Client: My target is the Rhizobium replication initiation protein RepC: SLNAGDLGTACPDAMEFIGDVRSDRDLIMGVSRMRGAFGVSASGWEEATREIGALCASATLVYVVQMQTRPAPGSDPIKNAGGYFRAMVRLIKAGQVDLPREIFKMKTVHL

The starting nanobody is: DVQLQASGGGSVQAGGSLRLSCVASQNLSDNTIMGWYRQVPGSQRERVALIWQGIVSYAGSVEGRFTISRDNAKNSIYLQMNNLKPEDSAVYYCRARNRGDYWGQGTQVTVSS

This is the structural model for those sequences.
């Protein structure tokens, strides 16, 4: 299950860029507002929200931005957030990535 | 180990401007998140502005009035604060975050009515 609280713990850097998020609606609105700055086109965002839902798309972008800023130990920073985001959406839709599990792993990664 | 030195605070009347500076002791990668936070005694420290690879994010209460910028050649970030209000009075801290998490000592901003 995805929620703003788990994201705040797992992806603290990305969530600070989004701003104060007190609900799933705040998360969706904040991420939608910031998506362009992170390299995600309007059409890419529309497709993602259609394919996996607005909440999951928002959580995916937050995860990608967090990995771009402070990746897990042993991982390289993501260079192309927009491309990585689109790839993640495809993998999530295909059932090849379990986003809640990836977010859970990130909750224990911080120094 | 990175050390951050914040400066530029002071006293100003409402409607005035100040420019804060924060200098890092060493070069920081473009992947470093830098920013300004502020704290009023008895309250928790709050985000004012962040910058990362040219991407900026502001607290709603300062958007349109404050501008964060970064000069990599000088290992510095700045906060231009315009149209200051008494509620902007606080100690302002700069922060750099990458694999480490570094805070400056703070600089006092006091805005009188």
């Amino acid at each position: 299950s995805l929620n703003a609280g788990d994201l705040g713990t797992a992806c603290p850097d990305a969530m600070e860029f989004i701003g104060d998020v007190r609900s799933d609606r705040d998360l969706i609105m904040g991420v939608s507002r910031m998506r362009g700055a992170f390299g995600v086109s309007a059409s890419g965002w529309e497709e993602a929200t259609r394919e996996i839902g607005a909440l999951c798309a928002s959580a995916t972008l937050v995860y990608v931005v967090q990995m771009q800023t402070r990746p897990a130990p042993g991982s390289d920073p993501i260079k192309n957030a927009g491309g990585y985001f689109r790839a993640m959406v495809r993998l999530i839709k295909a059932g090849q990535v379990d986003l809640p599990r990836e977010i859970f792993k990130m909750k224990t990664v911080h120094l | 180990d990175v050390q951050l030195q914040a400066s530029g605070g002071g006293s100003v009347q409402a409607g005035g401007s100040l420019r804060l500076s924060c200098v890092a002791s060493q070069n920081l990668s473009d992947n470093t998140i830098m920013g300004w936070y502020r704290q009023v005694p008895g309250s928790q420290r709050e985000r004012v502005a962040l910058i990362w690879q040219g991407i900026v994010s502001y607290a709603g209460s300062v958007e349109g009035r404050f501008t964060i910028s970064r000069d990599n050649a000088k290992n510095s970030i700045y906060l231009q604060m315009n149209n200051l209000k008494p509620e902007d009075s606080a100690v302002y801290y700069c922060r750099a975050r990458n694999r480490g998490d570094y805070w400056g000592q703070g600089t006092q901003v006091t805005v009188s009515s």

How does it sit?

Consultant: All structures and binding effects here are computed, not measured. Numbering runs sequentially along each chain, without an antibody scheme.

The binder's I33, L50, W52 and S57 surround target F17, while I55 rests against target A37 and F38. Binder Y37 and R47 hydrogen-bond to target E16, and R95 pairs with its charge. Binder N31 bonds to the target backbone at Q68 and T69.

Client: Binder I33 touches target D13, F17 and T69, and W52 touches target F17, F38, Q68 and T69. Does the I33L, W52L mutant lose or gain affinity?

Consultant: It loses predicted affinity. Both leucines keep target F17 but lose T69, and several polar bonds disappear elsewhere. They may fill the site less well, though neither can be blamed alone.

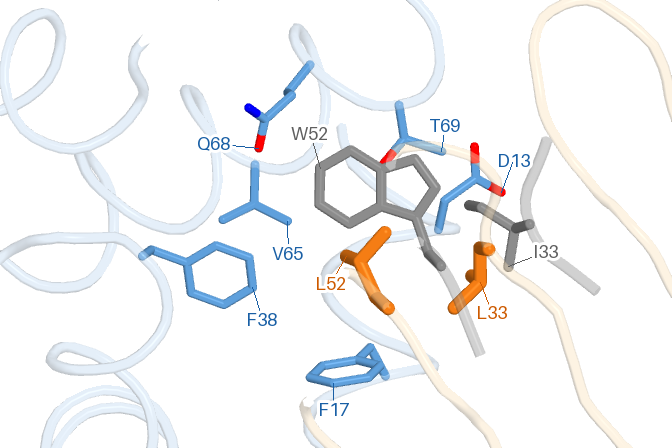
I33L and W52L near target F17, F38 and T69, with old side chains gray, new ones orange and target residues blue. Each close-up shows one of several predicted models, with close polar atoms joined by dashes; a bond that most other predictions lack is treated as absent in the text.

Client: Binder R97 forms salt bridges with target D13 and E16, close to R70, while binder G100 has no steady contact. Does R97Y with G100R strengthen, weaken or preserve binding?

Consultant: It greatly weakens predicted binding. The mutant has no reliable placement, so contacts cannot explain why.

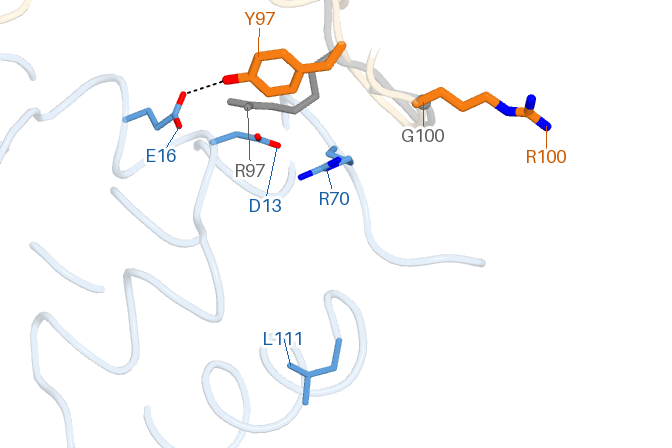
R97Y and G100R near target D13, E16 and R70.

Client: Does R97H alone, replacing that salt-bridging arginine, outperform the starting design?

Consultant: Yes, it is predicted to, and becomes the current lead. Histidine only grazes target D13, E16 and R70. Less repulsion from the positive R70 may contribute, though charge need not be the whole story.

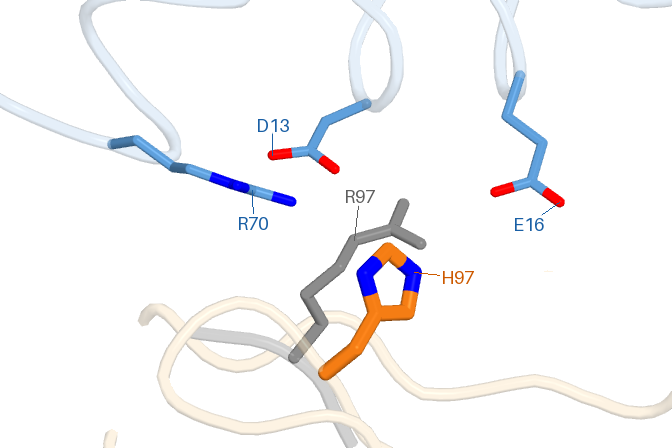
R97H beside target D13, E16 and R70.

Client: Binder N31 and S57 hydrogen-bond to the target backbone at T69 and F17, respectively. Does N31L with S57T make the binder stickier?

Consultant: No, far less sticky in the model. Threonine keeps serine's bond, but leucine's side chain cannot hydrogen-bond and scarcely reaches the target. That points to N31L without isolating it.

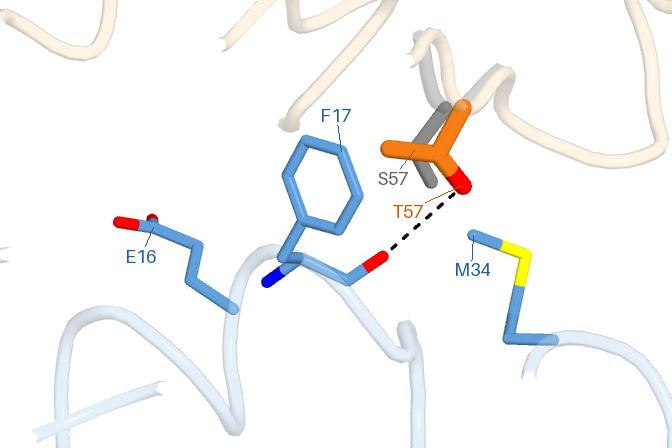
S57T beside target E16, F17 and M34.

Client: Could I33L alone, at the contact with target D13, F17 and T69, cost some grip?

Consultant: Yes, the predicted grip loosens sharply, leaving no dependable pose. Leucine branches farther from the backbone than isoleucine, which may fit poorly in this version of the interface.

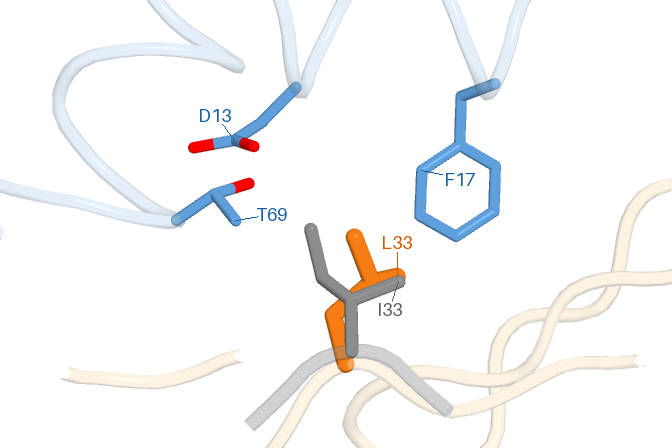
I33L among target D13, F17 and T69.

Client: I33M changes that same contact, and I51V changes a binder residue that only brushes target F17. Together, do they lose or gain affinity?

Consultant: They lose computed affinity. Methionine keeps target D13 and F17 but misses T69, and binder N31 loses its bond there. Looser contact at that edge may matter, but valine's share is unknown.

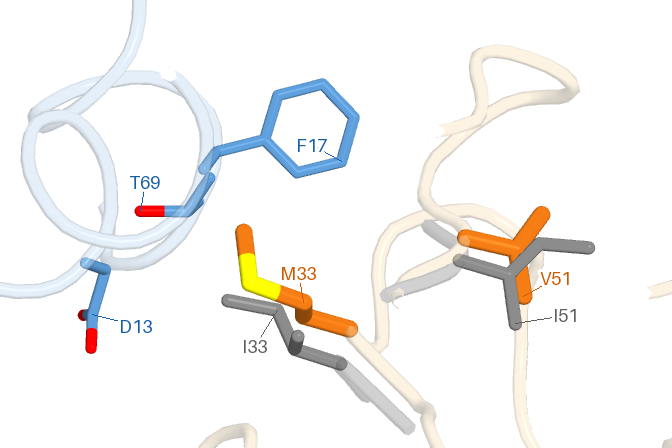
I33M and I51V near target D13, F17 and T69.

Client: Binder H97 skims target D13, E16 and R70. What is your estimate for H97N: stronger, weaker or unchanged binding?

Consultant: Much weaker, by this estimate. Asparagine hydrogen-bonds to target D13 and R70, while binder N31 loses its bond to target T69. These contacts do not readily explain so large a drop.

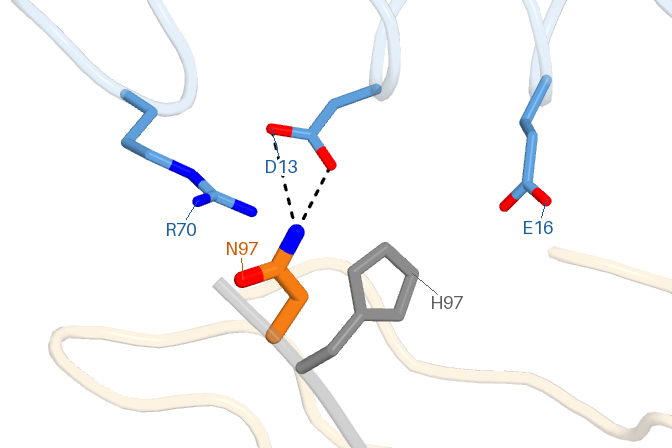
H97N beside target D13, E16 and R70.

Client: Binder I55 lies against target F17, A37 and F38, and binder S57 bonds to the target backbone at F17. Does the I55T, S57L mutant outperform the current lead?

Consultant: No, it is predicted to underperform badly, with no trustworthy pose. Plausibly the chemistry is backwards: a polar group on a greasy patch, and a greasy group replacing a hydrogen-bonding hydroxyl.

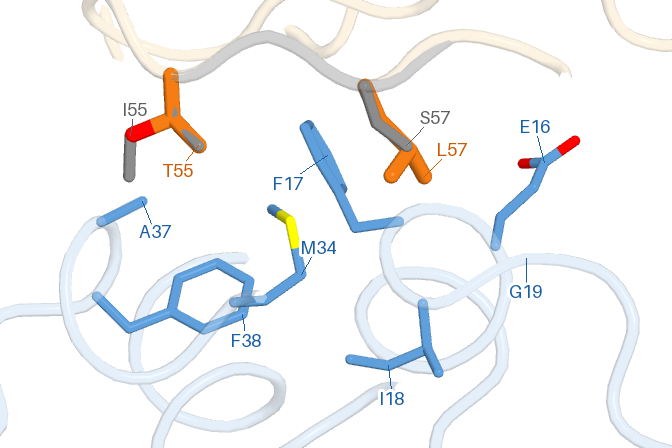
I55T and S57L, laid onto the earlier design's pose, near target F17, A37 and F38.

Client: Binder N31 holds target T69, and binder H97 sits lightly by target D13, E16 and R70. Does N31Y with H97D make it stickier?

Consultant: No, the prediction is far less sticky, and the placement is uncertain. Aspartate may repel the target's two acids, or tyrosine may be too bulky.

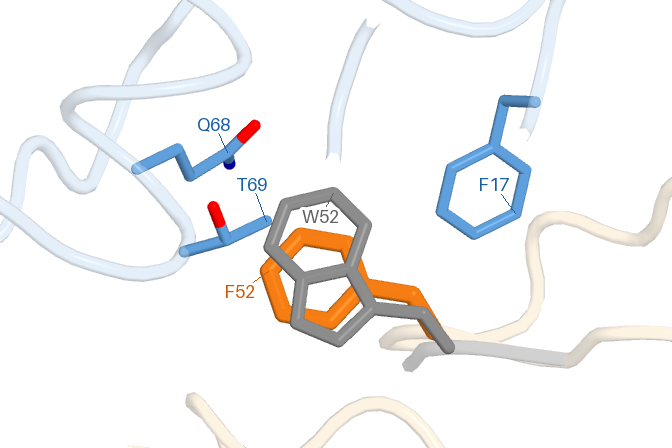
W52F beside target F17, Q68 and T69.

Client: That pair aside, binder W52 contacts target F17, Q68 and T69, and H97 barely engages. Does W52F with H97R make the current lead stickier?

Consultant: No, less sticky as modelled. Phenylalanine keeps those contacts and arginine regains its salt bridges, but binder N31 loses its bond to target T69. Undoing the favorable R97H could account for the loss, so phenylalanine's effect is unclear.

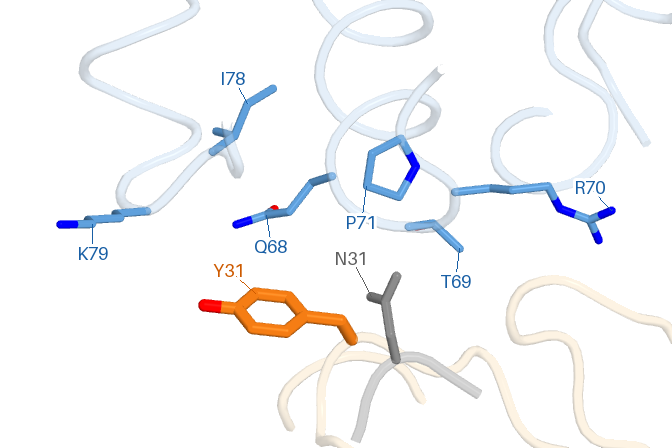
N31Y near target Q68, T69, R70 and P71.

Client: Could I55W, where isoleucine meets target F17, A37 and F38, cost the binder some grip?

Consultant: Yes, the computed grip loosens greatly, and no convincing pose emerges. Tryptophan is hydrophobic too, but probably too large for this spot.

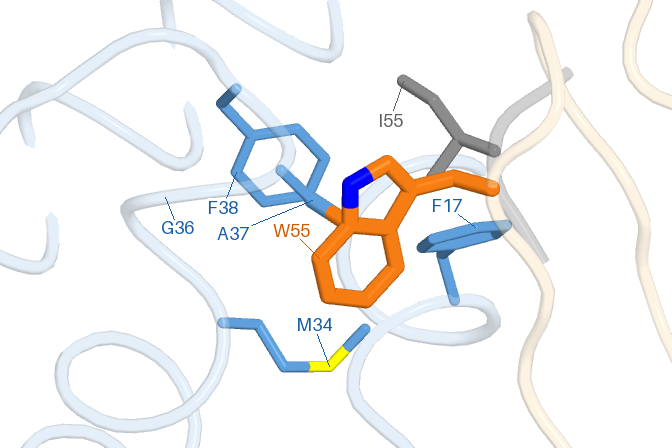
I55W near target F17, M34, A37 and F38.

Client: Binder N98 hydrogen-bonds to the backbone of target T69. Does N98D lose or gain affinity?

Consultant: It loses predicted affinity. The bond goes, and aspartate only brushes target R70. Asparagine's amide can donate a hydrogen bond to a backbone carbonyl and aspartate cannot, which likely explains it.

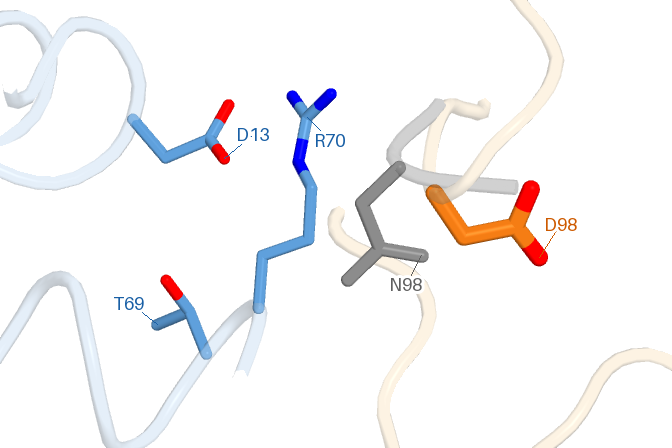
N98D near target D13, T69 and R70.

Client: Returning to binder I55 and S57, both against target F17, does I55V with S57R strengthen, weaken or preserve binding?

Consultant: It weakens it severely, by this estimate, and the pose is unresolved. Valine may underfill the hydrophobic patch, or arginine may crowd serine's small space.

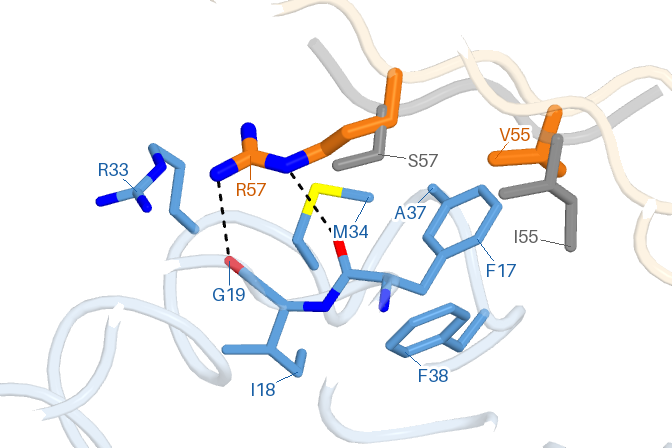
I55V and S57R near target F17, R33, M34 and A37.

Client: With binder I55 on target F17, A37 and F38, and binder H97 making only glancing contact, does the I55L, H97A mutant outperform the current lead?

Consultant: Yes, it outperforms in the prediction, and both substitutions carry forward. Leucine touches target F17, M34 and A37, while alanine makes little contact. Binder W52 trades target Q68 for A14, M34 and F38, binder I33 leaves target F17, and binder N31 loses its backbone bond. Fuller hydrophobic packing may drive the gain, but neither substitution earns sole credit.

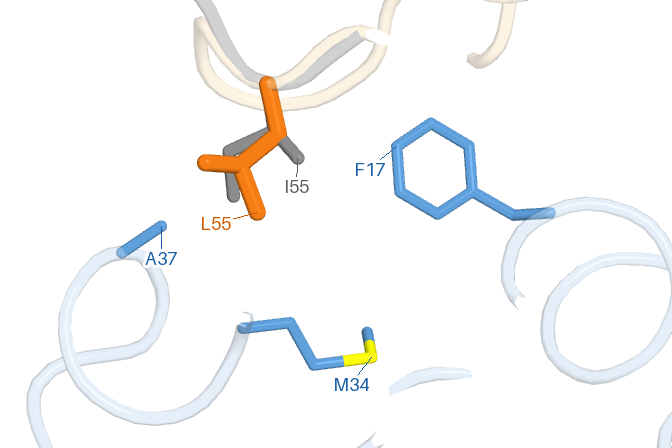
I55L near target F17, M34 and A37, with the old binder laid onto the new pose.

Client: Binder W52 now touches target A14, F17, M34, F38 and V65, and hydrogen-bonds to T69. Does W52M make the binder stickier?

Consultant: No, it is expected to be less sticky. Methionine keeps only target F17, F38 and V65. A slim, flexible chain probably cannot replace the broad ring.

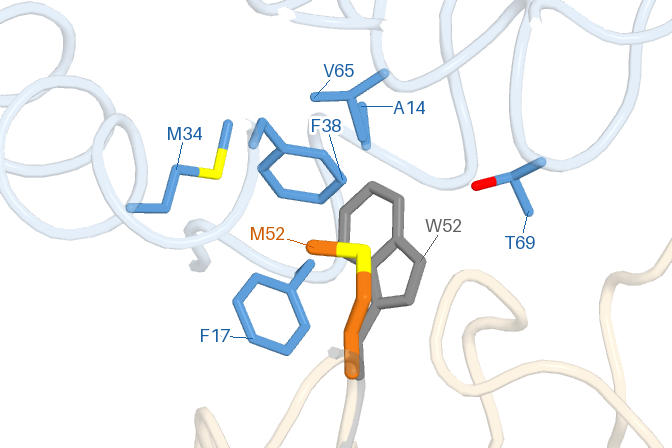
W52M among target A14, F17, M34, F38, V65 and T69.

Client: Binder I33 now rests on target D13 and T69. Could I33L cost the current lead some grip?

Consultant: No, the predicted grip tightens, and the substitution is kept. Leucine touches only target D13, while binder A97 gains a backbone hydrogen bond to target T69 and contact with R70. Binder W52 swaps its bond to target T69 for packing. The same substitution does badly in the earlier lead, so the rearranged interface, with position 33 off target F17, may be what accommodates it.

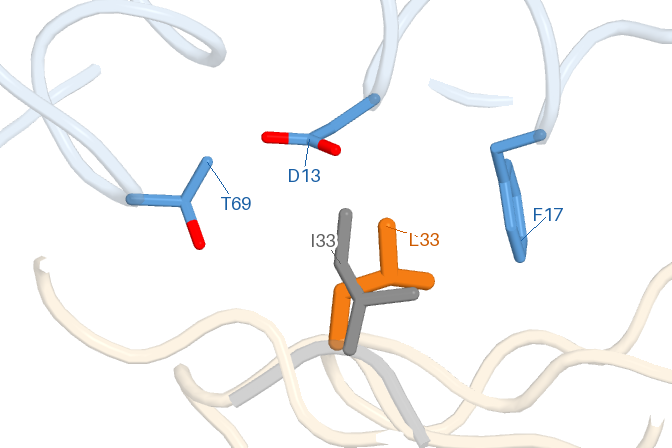
I33L beside target D13, F17 and T69.

Client: Which design is best overall?

Consultant: The one carrying I33L, I55L and R97A, predicted to bind far better than the start: DVQLQASGGGSVQAGGSLRLSCVASQNLSDNTLMGWYRQVPGSQRERVALIWQGLVSYAGSVEGRFTISRDNAKNSIYLQMNNLKPEDSAVYYCRAANRGDYWGQGTQVTVSS

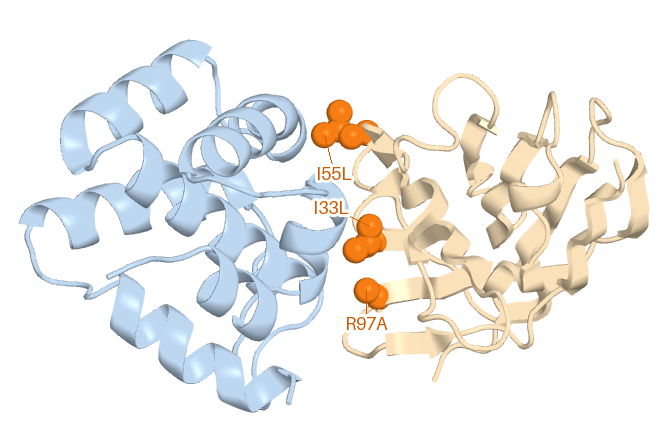
The final complex, with the target pale blue, the binder pale orange and side chains that differ from the start as orange spheres.

Client: What does this target want from a binder?

Consultant: The predictions favor hydrophobic cover over target F17, M34, A37 and F38, supplied by binder L50, a broad tryptophan at 52 and a medium-sized leucine at 55. A small hydroxyl at binder 57 bonds to the target backbone. Binder Y37, R47 and R95 hold target E16, though no substitution tests them. Alanine or histidine suits binder 97, asparagine beats aspartate at 98, and leucine helps at 33 only alongside L55 and A97.

They argue against great bulk at 55, methionine at 52 and added acids at 97 or 98. Extra polar contacts are no guarantee either: at 97, both arginine and asparagine bond to the target yet are predicted to bind worse than histidine.